Engineer: The target is cytochrome C6 from Synechococcus.

Target sequence: MVNKFFSFLLSFLLLIAPTASSGEQLFNQYCIGCHINGGNIIRRAKTLKLAALQKNGILDATAISAIATQGKGSMGAYGALLGPDGADAVGEWVWQQALTNWPS

Starting binder: SKEARVLKLIAKRTLKRMREKGYSEKQIKIATKSFINVYKNQSEETKERLKAILQKVIDESDDIDDADELLEGLAKEIGGASVITMALAYLANQ

Co-folded model of the target and the binder:
Amino acid sequence: MVNKFFSFLLSFLLLIAPTASSGEQLFNQYCIGCHINGGNIIRRAKTLKLAALQKNGILDATAISAIATQGKGSMGAYGALLGPDGADAVGEWVWQQALTNWPS
Amino acid sequence: SKEARVLKLIAKRTLKRMREKGYSEKQIKIATKSFINVYKNQSEETKERLKAILQKVIDESDDIDDADELLEGLAKEIGGASVITMALAYLANQ
Repeated sequence: MVNKFFSFLLSFLLLIAPTASSGEQLFNQYCIGCHINGGNIIRRAKTLKLAALQKNGILDATAISAIATQGKGSMGAYGALLGPDGADAVGEWVWQQALTNWPS
Repeated sequence: SKEARVLKLIAKRTLKRMREKGYSEKQIKIATKSFINVYKNQSEETKERLKAILQKVIDESDDIDDADELLEGLAKEIGGASVITMALAYLANQ
């Protein structure tokens, strides 16, 4: 009885909780290690902050998806891990984070 | 083995660099979990290629106890993120 009631409550809470986008979930799974808070632990000038992206010629979500897929410089390719839909989802999510200054 | 010792040195140096940059222990744990996820999801072919490159850099190194030299050599061959991924995944399996 108690386990079934708790399971029902847990399922209900999951239905009403905000869900992370697939881009956010993939970012947290594969990208956050180097890019926590939109930073870059490897290349300090190559952060995911909007000003740095623009300075480096990265001007939309598609450019981010391409970099995630193919790699760039010190960043290896993630296309096999993400797939094309995953890379696009990460690219869109990162671009939205950059536009909103990486809200906590 | 030489490989295990090198990977431990690289992992310790990476964690030290993260702390020097001001990352909290919570942030380091989050980052470490992400690196482990990246490594775990690599193909066996990719894992074998990374091991071969590790062996190459060890064989070409004058001092395999110099973590900064090893990091530079490996980063040159496979990229810095891949180096960190391999080292932290190894340490997590200890």

Analyst: All structures and binding effects here are computed rather than measured.

Engineer: Which way does the binder replacement Ser34Asn shift affinity?

Analyst: Downward; predicted affinity drops. Position 34 is in the binder's second helix, but neither version has a reliable placement on the target, so contacts can't explain the drop. The starting design remains the incumbent, our best so far.

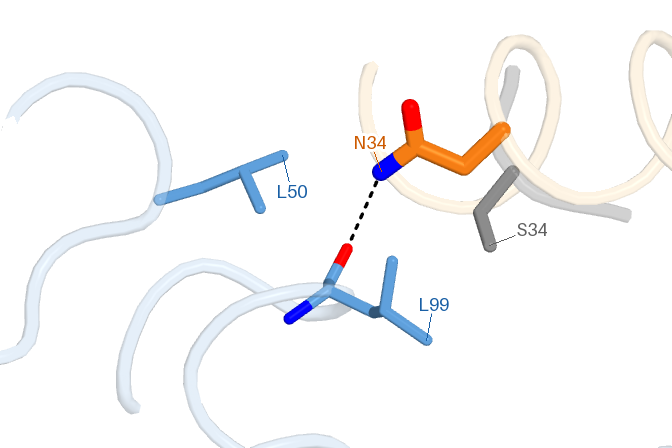
Ser34Asn with the old binder laid onto the new pose, showing the old side chain in gray, the new one in orange, and target Leu50 and Leu99 in blue. In every panel, a dashed line is a polar contact in that particular model; the text counts only contacts that most of the models share.

Engineer: Is Ala31Lys, in the same helix, worse at binding than the incumbent?

Analyst: Yes, it's predicted to be worse, so alanine stays. A methyl group gives way to a long, positively charged side chain, but with the docking still uncertain, no contact accounts for the result.

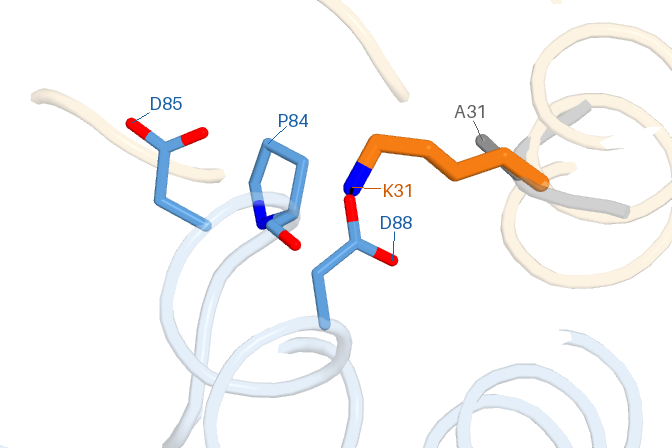
Ala31Lys with the old binder overlaid on the new pose, alongside target Pro84, Asp85 and Asp88.

Engineer: Would Ser82Met be expected to raise or lower binding?

Analyst: Raise it, most likely, and this candidate becomes the incumbent. The binder now takes up a credible position on the target, although its new methionine, in the fifth helix, makes no consistent contact there. Methionine favors helices more than serine does, so it may help by stabilizing the binder's own structure.

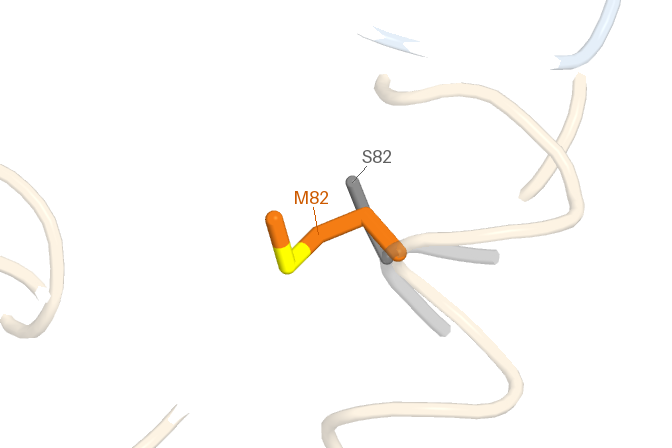
Ser82Met, with no target residue near enough to draw.

Engineer: Where does adding Leu88Met move affinity?

Analyst: Upward, by prediction, so it's carried forward too. Neither side chain at this fifth-helix position steadily touches the target, and binder Met18 loses its contact with target Ile41. The contacts don't explain the gain, though the more flexible methionine might fit better within the binder.

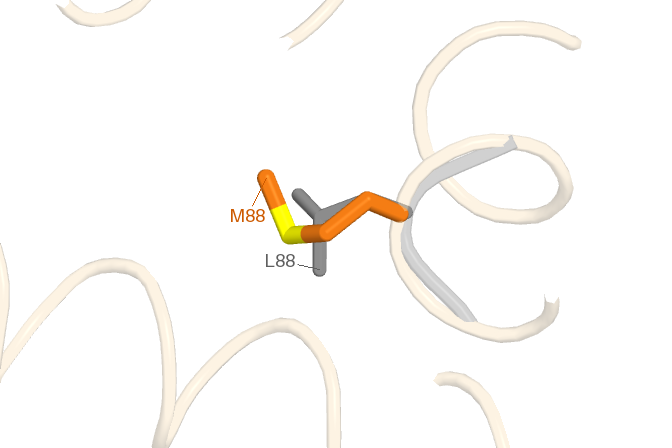
Leu88Met, with no target residue within drawing range.

Engineer: Does the Ser34Met candidate bind less well than the incumbent?

Analyst: Yes, it's predicted to be far worse. In the incumbent, binder Ser34 hydrogen-bonds to the backbone of target Gln29 and Gly33 and rests against target Ile32. Methionine has no hydroxyl for those bonds and probably needs more room than the spot offers. The candidate no longer docks convincingly, and serine stays.

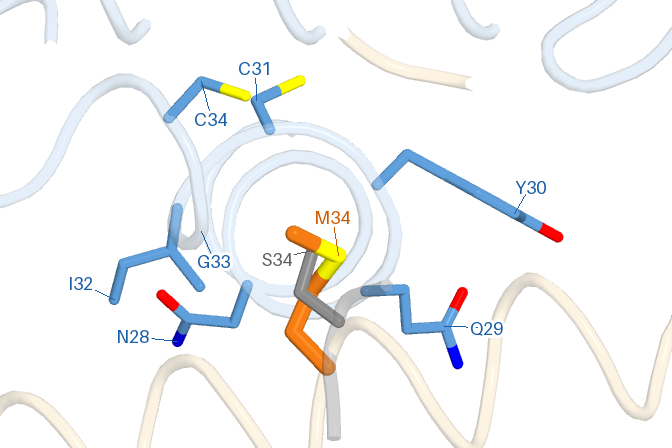
Ser34Met beside the target stretch from Asn28 to Cys34.

Engineer: On this incumbent, should we expect Ser34Asn to strengthen or weaken binding?

Analyst: Weaken it greatly, the prediction says, so it isn't kept. The well-defined binding arrangement seen with serine disappears. Asparagine can form hydrogen bonds, but its amide is larger and reaches farther than a hydroxyl. I infer that polarity alone isn't enough so close to the target's backbone.

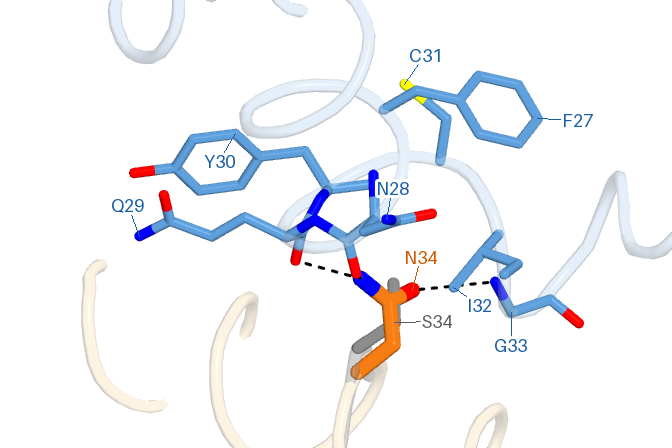
Ser34Asn beside the target stretch from Phe27 to Gly33.

Engineer: What direction do you predict for Ala31His?

Analyst: Steeply downward in computed affinity, and the incumbent stands. Binder Ala31 lies against target Gly33, whose lack of a side chain lets a helix come close. With histidine there is no dependable bound structure, which suggests that a rigid ring is hard to accommodate there.

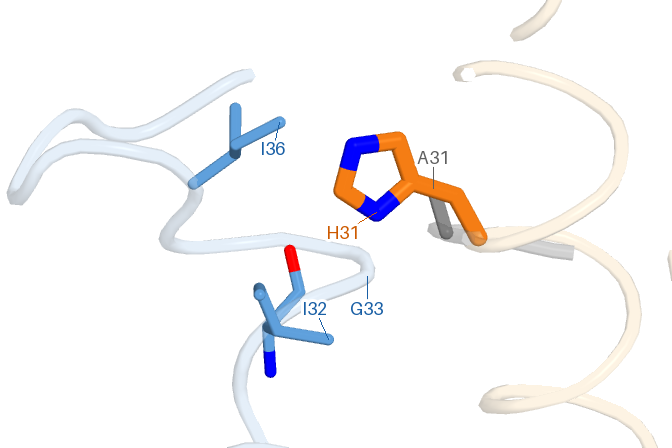
Ala31His with target Ile32, Gly33 and Ile36.

Engineer: Is the Phe35Leu candidate a poorer binder than the incumbent?

Analyst: Yes, far poorer as modelled, so phenylalanine stays. From the second helix, binder Phe35 covers target Gly33 and Cys34, whereas leucine reaches only Gly33. Binder Tyr23 also loses target Ile41, while binder Asn41 picks up target Leu81. A broad, flat ring seems to suit this patch better than a branched side chain.

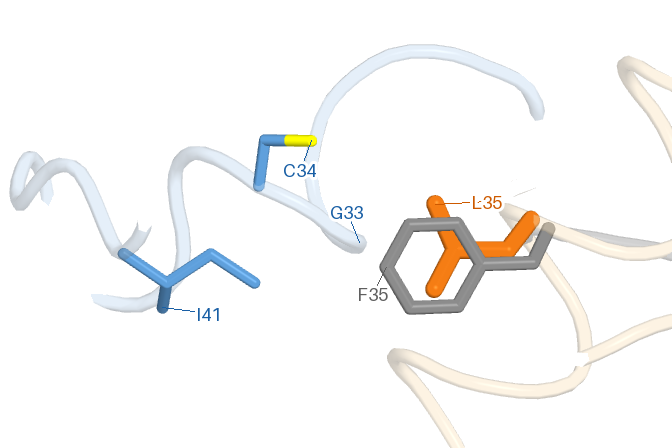
Phe35Leu with target Gly33, Cys34 and Ile41.

Engineer: Would Gly79Glu raise or lower binding?

Analyst: Lower it sharply, by prediction, and it's set aside. Binder Gly79 sits in a loop and just grazes target Ser74; with glutamate, the binder's placement becomes uncertain. The loop may need a backbone shape that glycine adopts easily, or it may lack room for a charged side chain.

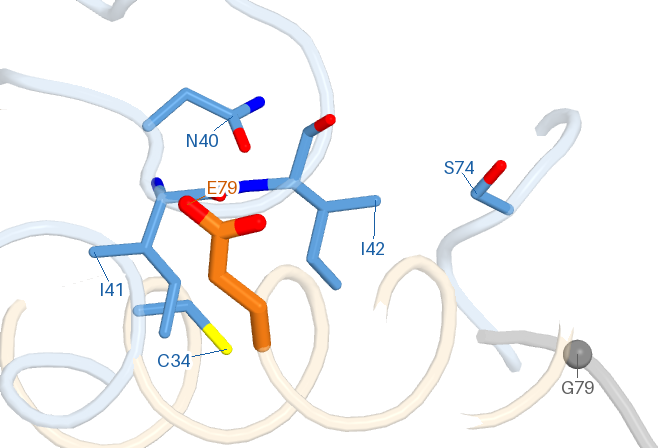
Gly79Glu laid onto the earlier design's pose, with target Cys34, Asn40, Ile41, Ile42 and Ser74.

Engineer: How does Gln27Tyr shift affinity?

Analyst: Downward; affinity is expected to drop, so glutamine remains. Both side chains sit against target Ile36 from the binder's second helix. The aromatic ring gains no new partner, and the contacts leave the loss unexplained.

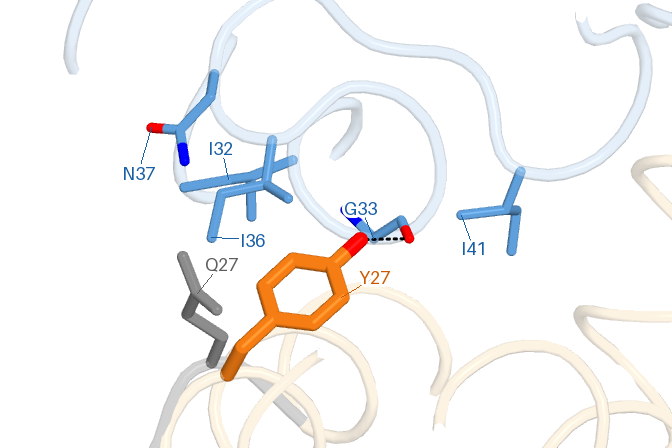
Gln27Tyr with target Ile32, Gly33, Ile36, Asn37 and Ile41.

Engineer: Is Lys21Arg worse at binding than the incumbent?

Analyst: No, it's predicted to be better, and it joins Ser82Met+Leu88Met in the incumbent. The lysine, in the binder's first helix, only brushes target Asn40 and Ile41. Arginine hydrogen-bonds to the backbone of target Asn40 and lies against target Ile41 and Arg44. Its flat guanidinium group is good at both jobs, which apparently outweighs having the positive charge of Arg44 nearby.

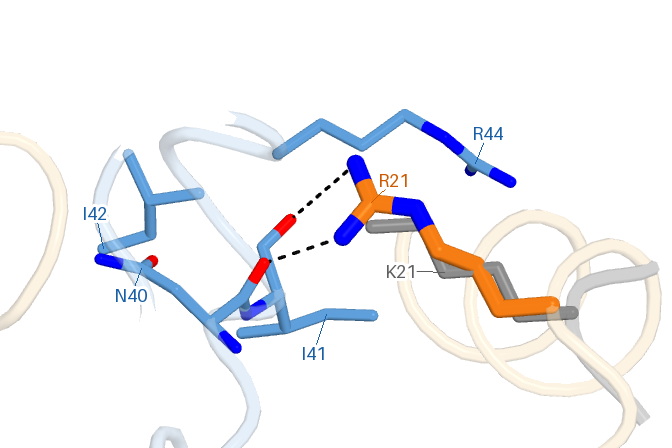
Lys21Arg with target Asn40, Ile41, Ile42 and Arg44.

Engineer: Would Arg17Tyr, a turn earlier in that helix, be expected to help or hurt binding?

Analyst: Hurt it, according to the prediction, so arginine stays. Binder Arg17 both leans on target Ile41 and hydrogen-bonds to its backbone, while tyrosine holds no lasting contact with the target. The stiffer side chain probably can't follow arginine's path to that backbone.

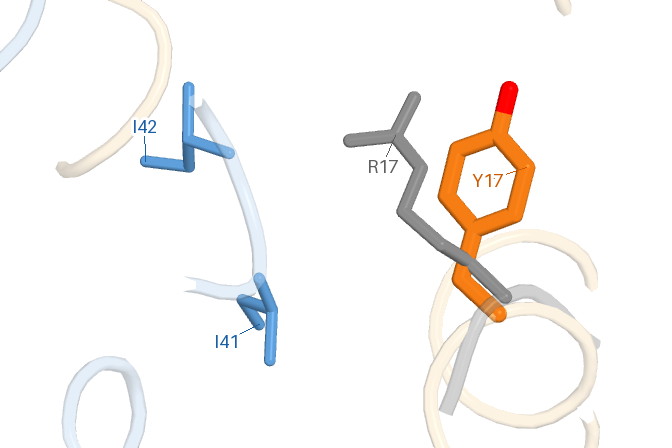
Arg17Tyr with target Ile41 and Ile42.

Engineer: With binder Arg21 in place, which way does Phe35Leu move affinity?

Analyst: Downward again in predicted affinity, though less severely, and it isn't kept. Leucine retains target Gly33 and loses target Cys34, while binder Ala31 gains a contact with target Ile36. The same loss in both backgrounds supports the idea that reaching Cys34 matters.

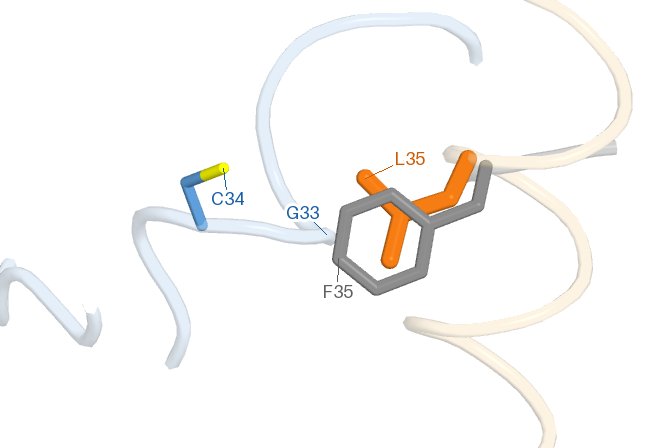
Phe35Leu with target Gly33 and Cys34.

Engineer: Does Phe35Tyr bind worse than the incumbent?

Analyst: No, they're computed to be comparable, and the incumbent keeps phenylalanine. Tyrosine preserves the packing against target Gly33 and Cys34, consistent with the ring being what counts. It adds a hydrogen bond to the backbone of Gly33, but the cost of stripping water from its hydroxyl may cancel that benefit.

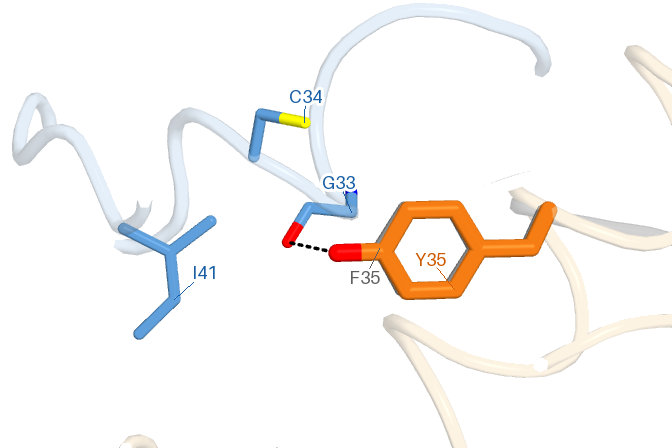
Phe35Tyr with target Gly33, Cys34 and Ile41.

Engineer: Relative to the incumbent, would Ser34Ala raise or lower binding?

Analyst: It's expected to lower it, so serine is retained. The hydrogen bonds to the backbone of target Gln29 and Gly33 give way to glancing contacts with target Asn28, Gln29, Ile32 and Gly33. Binder Asn37 also comes to rest on target Gln29. Unlike methionine and asparagine, alanine still allows a clear docking arrangement. That suggests small size lets the helix fit, while serine's hydroxyl adds grip.

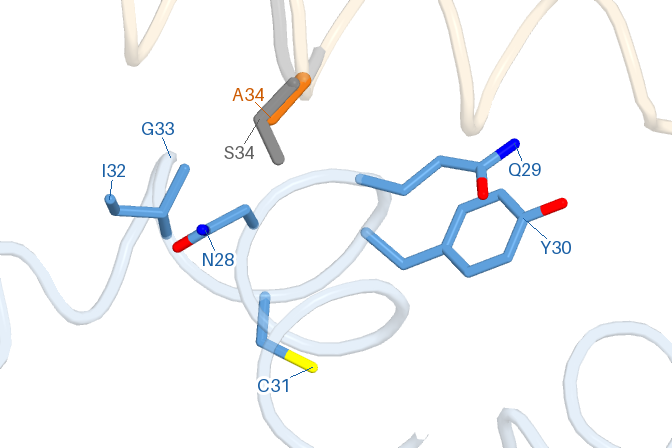
Ser34Ala beside the target stretch from Asn28 to Gly33.

Engineer: In which direction does Ile78Pro shift affinity?

Analyst: Upward, by a large predicted margin, making it the incumbent. Binder Ile78, in the loop before the fifth helix, has no stable target contact, and proline only skims target Gly73 and Ser74. Elsewhere, binder Thr14 now meets target Ile41, binder Met18 meets target Ile36, and binder Gln27 hydrogen-bonds to target Asn37. Proline restricts the backbone, so it may hold the loop in a shape that seats the whole binder better.

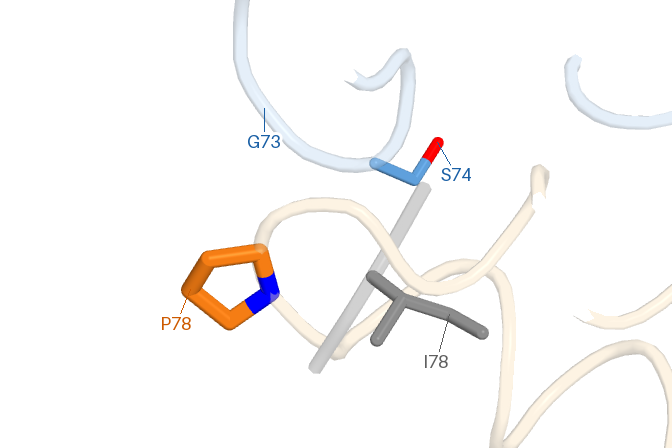
Ile78Pro with the old binder laid onto the new pose, beside target Gly73 and Ser74.

Engineer: Is the Ala31Gln candidate worse at binding?

Analyst: No, it's predicted to be about the same, so alanine stays. Alanine touches target Gly33 and Ile36; glutamine keeps only Ile36, and the binder shifts. Binder Glu20 gains a backbone hydrogen bond with target Arg44, and binder Phe35 gains target Ile32 and Ile36. In exchange, binder Met18 loses target Ile41, and binder Gln27 loses both target Ile36 and its bond to target Asn37. Flexible glutamine seems to be accommodated through a roughly even trade.

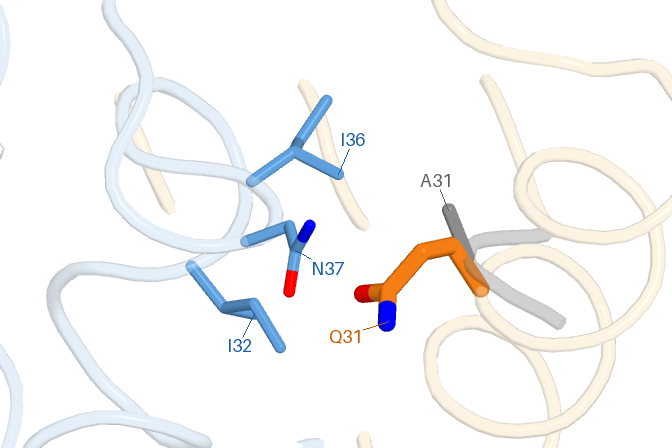
Ala31Gln with the old binder overlaid on the new pose, beside target Ile32, Ile36 and Asn37.

Engineer: Which design is best overall?

Analyst: The one carrying Lys21Arg+Ile78Pro+Ser82Met+Leu88Met. It's predicted to bind far better than the start, with a confidently modelled interface.

Final binder: SKEARVLKLIAKRTLKRMRERGYSEKQIKIATKSFINVYKNQSEETKERLKAILQKVIDESDDIDDADELLEGLAKEPGGAMVITMAMAYLANQ

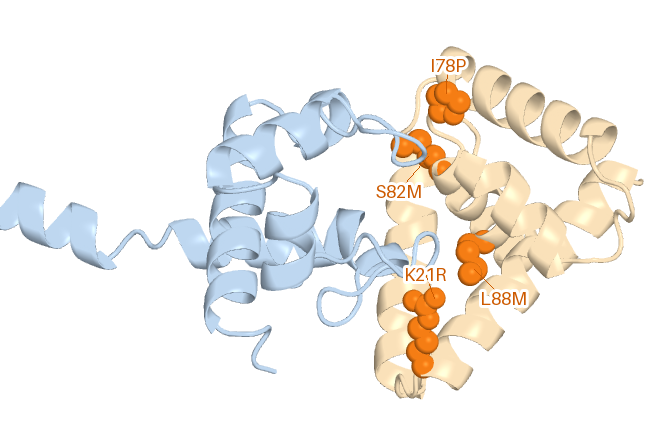
The whole final complex, with the target in pale blue, the binder in pale orange and side chains that differ from the start as orange spheres.

Engineer: So what does this target want from a binder?

Analyst: The predictions favor hydrogen bonds to its backbone, surrounded by close packing. In the binder's first helix, that means arginines at 17 and 21, reaching the backbone of target Ile41 and Asn40 respectively, with binder Thr14 and Met18 also against that isoleucine. Binder Tyr23, in the following loop, bonds to the backbone of target Ile36.

In the second helix, they favor glutamine at 27 for target Ile36 and Asn37, and alanine at 31, where glutamine is tolerated. Position 34 needs a small hydrogen-bond donor: serine, whose backbone partners in the final model are target Gln29 and Tyr30. Position 35 needs an aromatic ring over target Gly33 and Cys34. Binder Val38 extends the packing to target Tyr30, Tyr78 and Leu81.

Farther along, they favor proline at 78 and glycine at 79, with the backbone of binder residues 79 to 81 bonding to that of target Ser74. Methionine is preferred at 82, which in the final model rests on target Gly76 and Tyr78, and at 88, where its benefit appears indirect.

The predictions argue against tyrosine at 17 or 27, histidine or lysine at 31, extra bulk or a missing hydroxyl at 34, leucine at 35, and glutamate at 79.